Substitutions in an antibody Fv designed against a 2Fe-2S ferredoxin-type domain-containing protein

Target sequence: MASHKVTLRLSQGIQVPFHSELHSCLLEALEDSRIPAEYQCREGYCGSCRVTLLKGKVGYKQHPLAFIQQGEILPCCCHPLSDIEIA

Starting Fv, numbered sequentially along each chain: VH: EVQLVQSGAEVKKPGDSLKISCKGSGYTFTSYDIGWVRQKPGKGLEWMGIIDPSDSETRYSPSSLGQVSISVDKSISTAYLQWSSLKASDTAMYYCAREYDDEGSPQDTGAYDYWGQGTLVTVSS VL: QSVLTQPPSVSAAPGQKVTISCSGSNSNDLDDFVSWYQQLPETAPKLLIYENNKRPSGIPDRFSGSKSGTSATLGITGLQTGDEADYYCGTIDLSESTTVFGTGTKVTVL

Structure prediction before any mutation:
């Protein structure tokens, strides 16, 4: 089971743990660490949860219908594959 | 024309070191991840790991972690797979492959659109 | 570590259709995209299908892919002797942050 660090650039570089056994997506890891996150649908078709991926790789548990601008990810449906940095 | 050209076949003994290469051409080398896949005689494909040439970040399969090293020299558009001490069980065909990039999306696609010709490594006593 | 199980072999006469299944297990539900590869004898694998059902340029439309539930399927219609090869599915294992390939299927043209 994989574990990764999520660095929040806009929160002064605070690092949030992601654990594949505990979190089904990045948004769940942010919520467990009490990071305020914007969302509506949580299923990838509204795009409200979008953030910028600055470093690292993600995969998707559910590929979004509301596809997104270059460099953006949807934490509500993506899964870190490495340590990542987001803004 | 995208090409991945690998170094030639190797015949080695257990305990030998080895570094094999994969040179990319016909595309921007640093824009695509390079994966390594082995195929033991008569067996299927086994993913070993992947490297992002832009920053040298790597991921390994559990069976490859600590057993091989993946690296790049981006100045010559070349990826490497390296052993410090070969075992007979390392006898296999080794492929490098370029990961398909879904332009504008920072997701890892897990799909390999161009493959090298393979490097046969034979390790016998 | 996850396993993508495929039938060891399938066969059919020229012109017929074969299907090849790819079933996830051991924490791999095939949530992410599935790809398919053809490996002709003595050659490197070649990408046939990416993103579950898309074909790269140059791959004829008699090759098709689909995914349903925790299983993916490659279909080959109009089977030709040149299709005799090994076929592999591939996907990301989200729980391990790796890529995995299926166990492989040998297609024989009768």
């Amino acid at each position: 089971m994989a574990s990764h660090k999520v660095t929040l650039r806009l929160s002064q570089g605070i690092q949030v743990p992601f654990h594949s056994e505990l979190h089904s997506c990045l948004l769940e890891a942010l919520e467990d660490s009490r990071i305020p996150a914007e969302y509506q649908c949580r299923e990838g078709y509204c795009g409200s949860c979008r953030v910028t991926l600055l470093k690292g790789k993600v995969g998707y548990k559910q590929h979004p219908l509301a596809f997104i601008q270059q460099g953006e990810i949807l934490p509500c449906c993506c899964h870190p594959l490495s340590d990542i940095e987001i803004a | 024309e995208v090409q991945l050209v690998q170094s030639g076949a190797e015949v080695k003994k257990p305990g030998d070191s080895l570094k094999i290469s994969c040179k990319g051409s016909g595309y921007t080398f640093t824009s695509y991840d390079i994966g390594w896949v082995r195929q033991k005689p008569g067996k299927g494909l086994e993913w070993m790991g992947i490297i992002d040439p832009s920053d040298s970040e790597t991921r390994y399969s559990p069976s490859s972690l600590g057993q091989v090293s993946i690296s790049v020299d981006k100045s010559i558009s070349t990826a490497y797979l390296q052993w410090s001490s070969l075992k007979a069980s390392d006898t296999a065909m080794y492929y490098c492959a370029r990961e398909y990039d879904d332009e504008g999306s920072p997701q890892d696609t897990g799909a390999y659109d161009y493959w090298g010709q393979g490097t046969l490594v034979t390790v016998s006593s | 570590q996850s396993v993508l199980t495929q039938p060891p072999s399938v066969s059919a006469a020229p012109g017929q259709k074969v299907t090849i299944s790819c079933s996830g297990s051991n924490s791999n539900d095939l949530d992410d995209f599935v790809s398919w590869y053809q490996q002709l004898p003595e050659t490197a694998p070649k990408l046939l299908i990416y993103e579950n059902n898309k074909r790269p340029s140059g791959i004829p439309d008699r090759f098709s892919g689909s995914k349903s539930g925790t299983s993916a399927t490659l279909g080959i219609t109009g089977l030709q002797t040149g299709d005799e090869a090994d076929y592999y599915c591939g996907t990301i294992d989200l729980s391990e942050s790796t890529t995995v390939f299926g166990t492989g299927t040998k297609v024989t043209v009768l």

All structures were predicted, and every effect on binding was computed from those models rather than measured.

The first candidate combined heavy G104K with light E96K and S97N, and its affinity was estimated to be far lower than that of the starting design, which remained the incumbent. Heavy Gly104 had only grazed target Gln69 and Gln70. Light Glu96 had hydrogen-bonded to the backbone of target Met1, while light Ser97 had hydrogen-bonded to target His4 and rested against Leu81. The candidate could not be placed reliably, so the loss could not be traced to one substitution.

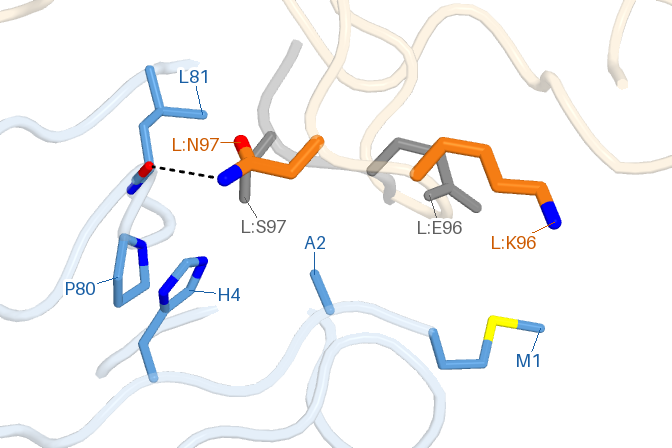
Light S97N and E96K near target Met1, His4 and Leu81, with old side chains in gray, new ones in orange and target residues in blue. Dashes in these pictures mark polar contacts in a single prediction; the discussion ignores those that don't recur across predictions.

After heavy D52Y, E57K and G104N, the predicted affinity was far lower. Heavy Asp52 and Glu57 had formed salt bridges with target Lys57 and Lys55, respectively. No dependable pose emerged, but removing both acids and introducing a lysine plausibly suited this positively charged patch poorly.

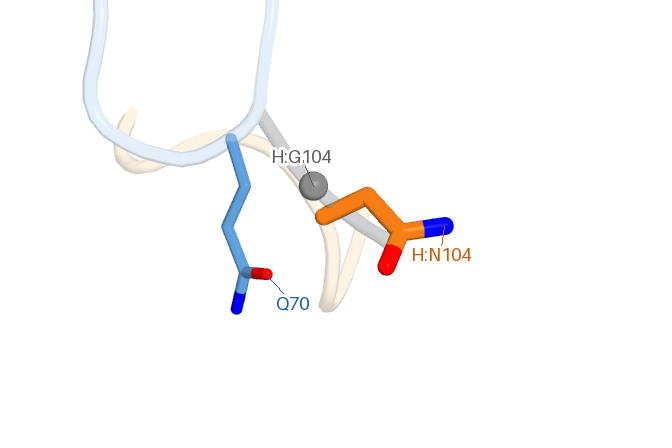
Heavy G104N beside target Gln70.

Introduced together, heavy D108Y and light D32E were a large setback for computed binding. Heavy Asp108 had made a backbone-to-backbone hydrogen bond with target Val58 and touched Leu81. Light Asp32 had lain against target Tyr60, hydrogen-bonding to its backbone and to His63. Both replacements were larger, but the model was too uncertain to show how they fitted.

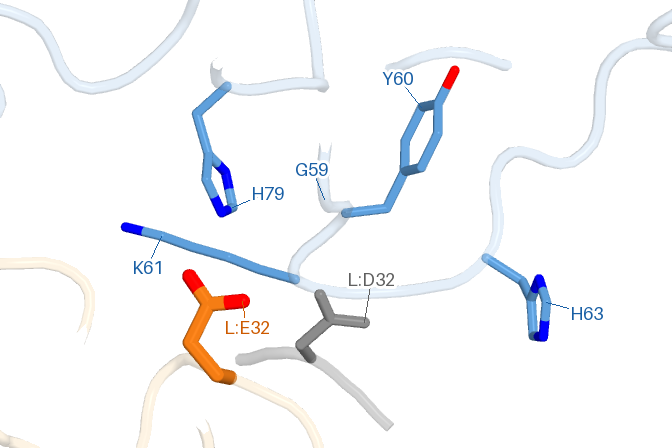
Light D32E near target Tyr60, Lys61 and His63.

The affinity of the candidate with heavy R59G and light S95G was estimated to be far below the incumbent's. Heavy Arg59 had packed against target Leu81. Light Ser95 had touched target Met1 and used its backbone to hydrogen-bond with Ala2 and Ser20. No trustworthy pose was found; the glycines may have removed packing and loosened the loops.

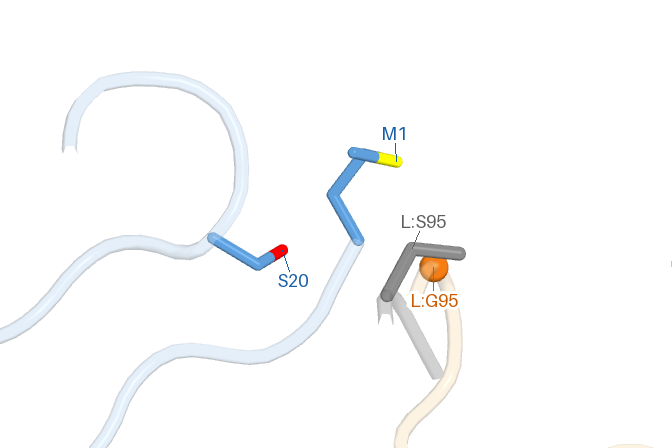
Light S95G near target Met1 and Ser20, with the variant laid onto the earlier design's pose.

After light L94I and E96Q, the modelled affinity fell sharply. Light Leu94 had nestled among target Gly59, Lys61 and His79, with a backbone hydrogen bond to His79, and light Glu96 had bonded to the Met1 backbone. Isoleucine branches closer to the main chain than leucine and may have fitted less well, although no reliable pose was available to check this.

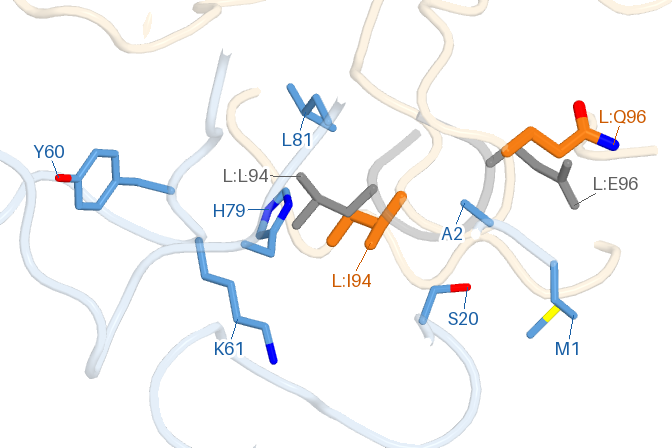
Light L94I and E96Q near target Met1, Lys61, His79 and Leu81.

The pairing of light D32E and S95K was predicted to be neutral for binding and was not retained. Light Glu32 lost the aspartate's contacts with target Tyr60 and His63 and only brushed Lys61. Light Lys95 kept all the serine's contacts, probably because the hydrogen bonds there came from the backbone. New contacts may have offset the loss: light Asp31 formed a salt bridge with target Lys61, light Phe33 met Gln62, and heavy Asp108 met Lys57.

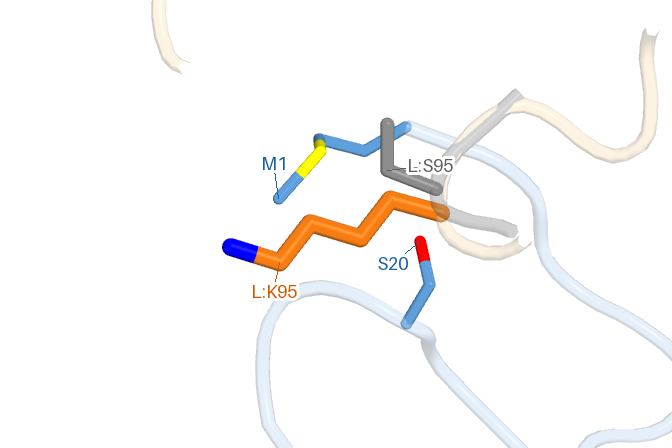
Light S95K beside target Met1 and Ser20.

The candidate carrying light I92L and S95Y had an estimated affinity close to that of the incumbent, which stayed in place. Light Leu92 covered target Leu81 as the isoleucine had. Light Tyr95 preserved the backbone bonds and extended its packing to target Ser20 and Glu21, while light Asp32 lost its bond to the Tyr60 backbone. Light position 95 thus appeared to have room for a large side chain.

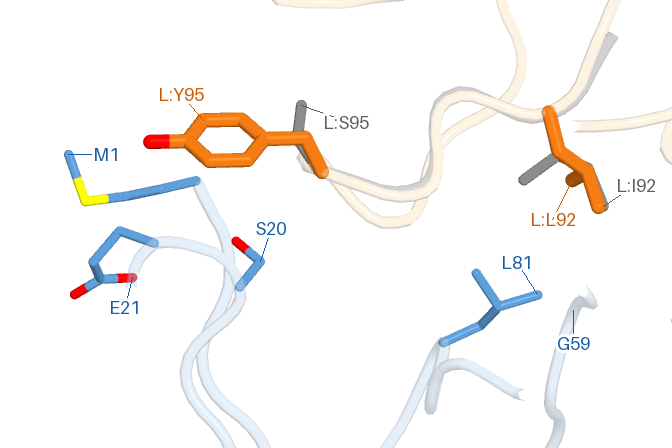
Light S95Y and I92L near target Met1, Ser20, Glu21 and Leu81.

After heavy R59E and light S97G, the computed affinity was much lower. Both original residues had touched target Leu81, and light Ser97 had also bonded to His4. The pose was unresolved, but reversing one charge and deleting a hydroxyl may have weakened both flanks of this hydrophobic contact.

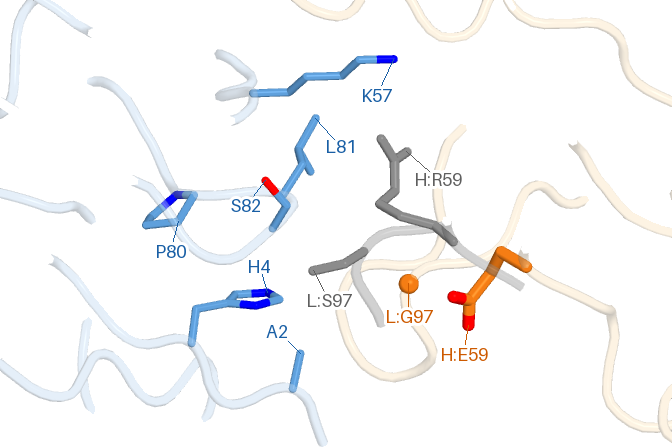
Light S97G and heavy R59E around target His4, Leu81 and Ser82.

Heavy D52V together with light S97R was a major setback for predicted binding. Valine could not reproduce the salt bridge from heavy Asp52 to target Lys57, and arginine may have been too bulky for the serine's place beside target His4 and Leu81. Without a credible pose, both explanations remained tentative.

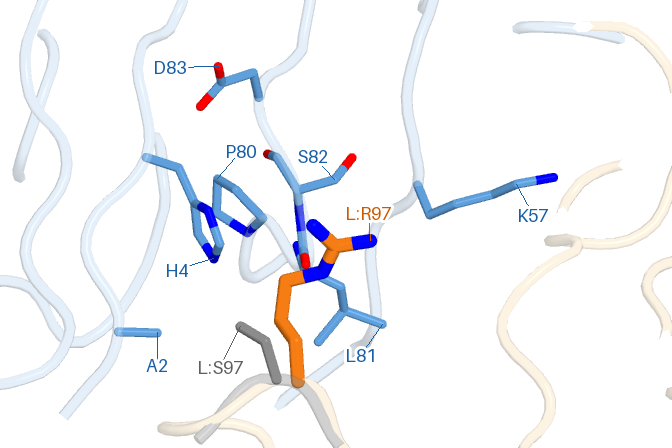
Light S97R near target His4 and Leu81, with the variant laid onto the earlier design's pose.

The affinity of the candidate with light F33Y, S95K and E96Q was estimated to be higher than the incumbent's, and all three substitutions were carried forward. Light Tyr33 lay against target His63 as the phenylalanine had, and light Lys95 kept the contacts with target Met1, Ala2 and Ser20. Light Gln96 lost the hydrogen bond to Met1, merely skimming it and Ala2. These contacts did not explain the gain, though its inclusion of E96Q made L94I the likelier cause of that earlier pair's decline.

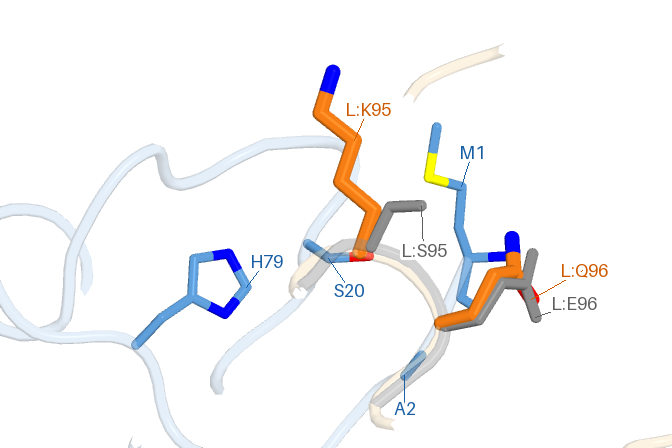
Light S95K and E96Q near target Met1, Ala2 and Ser20.

After heavy D108Y and light D32E were applied to this new incumbent, the predicted affinity was lower. Heavy Tyr108 kept the contacts with target Val58 and Leu81 and added Lys57. Light Glu32 kept both hydrogen bonds but packed against target Gly59 instead of Tyr60. Meanwhile, heavy Asp52 stopped packing against target Lys57, and heavy Arg59 moved from Leu81 to Ser82, suggesting that the tyrosine might have crowded its neighbors.

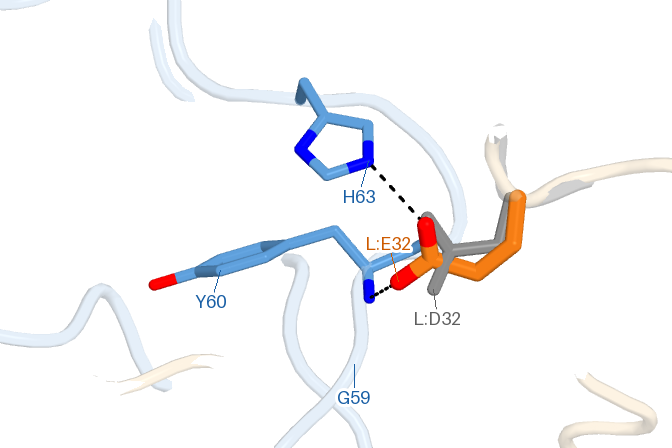
Light D32E near target Gly59, Tyr60 and His63.

Introduced together, light D31I and V34F were an improvement for modelled binding, and the candidate became the incumbent. Light position 31 exchanged packing on target Lys61 for packing on Gly59, whose lack of a side chain may have let the isoleucine approach closely. Light position 34 had no persistent target contact before or after. The heavy chain also shifted: its Asp33 and Asp52 lost their salt bridges to target Lys57, its Asp55 gained one to Lys55, and its Glu57 came near the like-charged target Asp83. The gain may therefore have reflected a reseating of the whole Fv.

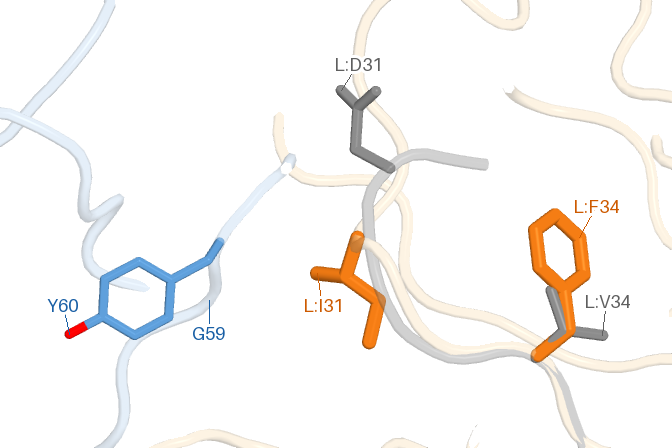
Light D31I and V34F with target Gly59 and Tyr60, the old binder laid onto the new pose.

The candidate bearing light Y33H and L94F had a lower estimated affinity than the incumbent. Light Tyr33, which by then both hydrogen-bonded to and packed against target His63, gave way to a histidine that scarcely reached it. Light Leu94 had touched target Gly59, Lys61, His79 and Leu81, whereas phenylalanine met only His79, perhaps because the rigid ring fitted that niche poorly. A new hydrogen bond and packing between light Asn28 and target Lys61 apparently did not compensate.

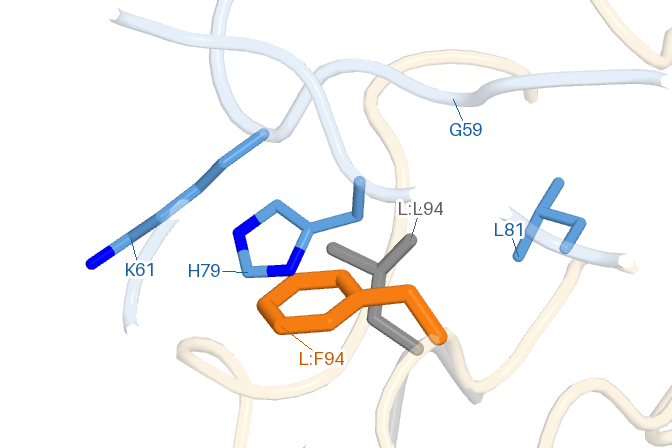
Light L94F near target Gly59, Lys61, His79 and Leu81.

After heavy Q107W and light S97T, the computed affinity was lower. Heavy Gln107 had rested on target Tyr60; tryptophan also reached Val58, His63 and Ile68 and hydrogen-bonded to His63. Light Thr97 packed against target Ala2, His4 and Leu81 but lacked the serine's hydrogen bond to His4, and heavy Asp108 lost contact with target Lys57. The broader packing may have been outweighed by these losses.

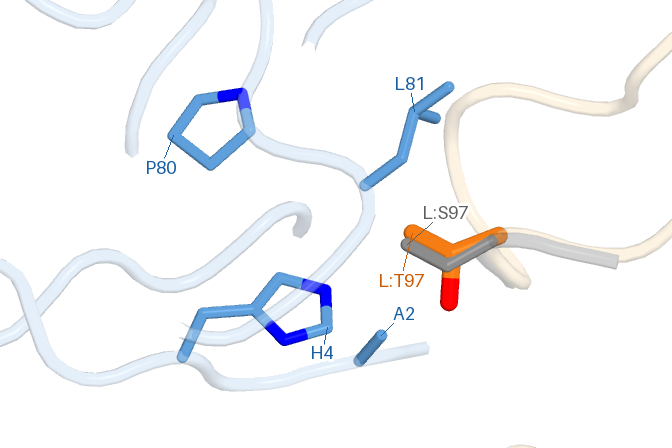
Light S97T near target Ala2, His4 and Leu81.

Heavy E103G with light D32E was an improvement for predicted binding, and both were carried forward. Heavy Gly103 gave up a backbone hydrogen bond to target Gln70. Light Glu32 preserved the aspartate's hydrogen bonds to the target Tyr60 backbone and to His63 and its backbone, and still packed against Gln62 and His63, though no longer Lys61. Heavy Asp55 lost its packing on target Lys55. The contacts offered no clear reason for the gain, and neither substitution could be credited alone.

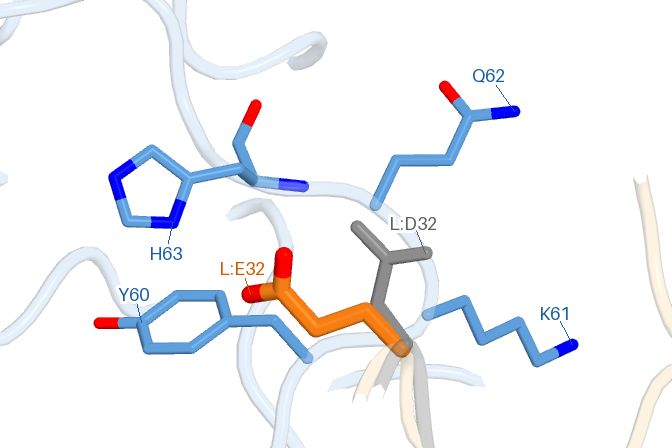
Light D32E beside target Tyr60, Lys61, Gln62 and His63.

The affinity of the candidate with light E32Y and Y33T was estimated to be far lower than the incumbent's. Light Tyr32 only packed against target Tyr60, losing all the glutamate's hydrogen bonds, and light Thr33 lost the tyrosine's faint contact with His63. Heavy Asp33 and Asp52 regained salt bridges to target Lys57, while heavy Asp55 and Asp101 lost theirs to Lys55 and Lys57, respectively. Removing the polar anchor at His63 may have let the Fv slip.

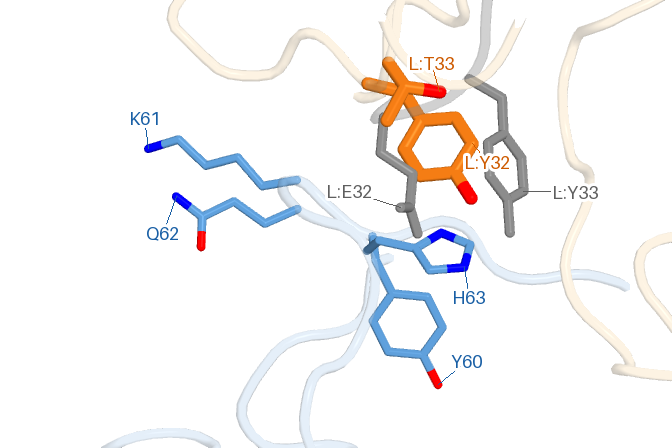
Light E32Y and Y33T near target Tyr60, Gln62 and His63.

The best design overall carried heavy E103G and light D31I, D32E, F33Y, V34F, S95K and E96Q. Its predicted binding was far better than that of the starting design, and its interface was modelled with moderate confidence.

Final sequence: VH: EVQLVQSGAEVKKPGDSLKISCKGSGYTFTSYDIGWVRQKPGKGLEWMGIIDPSDSETRYSPSSLGQVSISVDKSISTAYLQWSSLKASDTAMYYCAREYDDGGSPQDTGAYDYWGQGTLVTVSS VL: QSVLTQPPSVSAAPGQKVTISCSGSNSNDLIEYFSWYQQLPETAPKLLIYENNKRPSGIPDRFSGSKSGTSATLGITGLQTGDEADYYCGTIDLKQSTTVFGTGTKVTVL

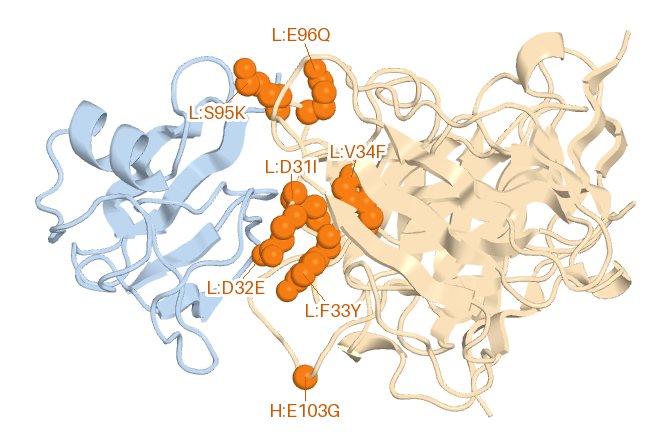
The final complex, with the target in pale blue, the binder in pale orange and side chains that differ from the start as orange spheres.

Overall, the predictions favored acids facing target Lys55 and Lys57, finally supplied by heavy Asp55 and Asp101, and an acid at light position 32 hydrogen-bonding to target His63. They favored aliphatic packing from light Ile31 on target Gly59, light Ile92 on Leu81, and light Leu94 among Gly59, Lys61, His79 and Leu81. Heavy Arg59 and light Ser97 flanked target Leu81, the small serine also bonding to His4. Heavy Pro106 covered target Leu53, Gly71 and Ile73, and shared backbone bonding to Val58 with heavy Asp108. Light position 95 hydrogen-bonded through its backbone and accepted serine, lysine or tyrosine.

The predictions disfavored candidates that removed acids facing the target's lysines, replaced heavy Arg59, light Leu94 or light Ser97, put glycine at light 95, or placed aromatic rings at heavy 107, heavy 108 or light 32. Because substitutions were always tested in groups, each of these preferences remained an inference.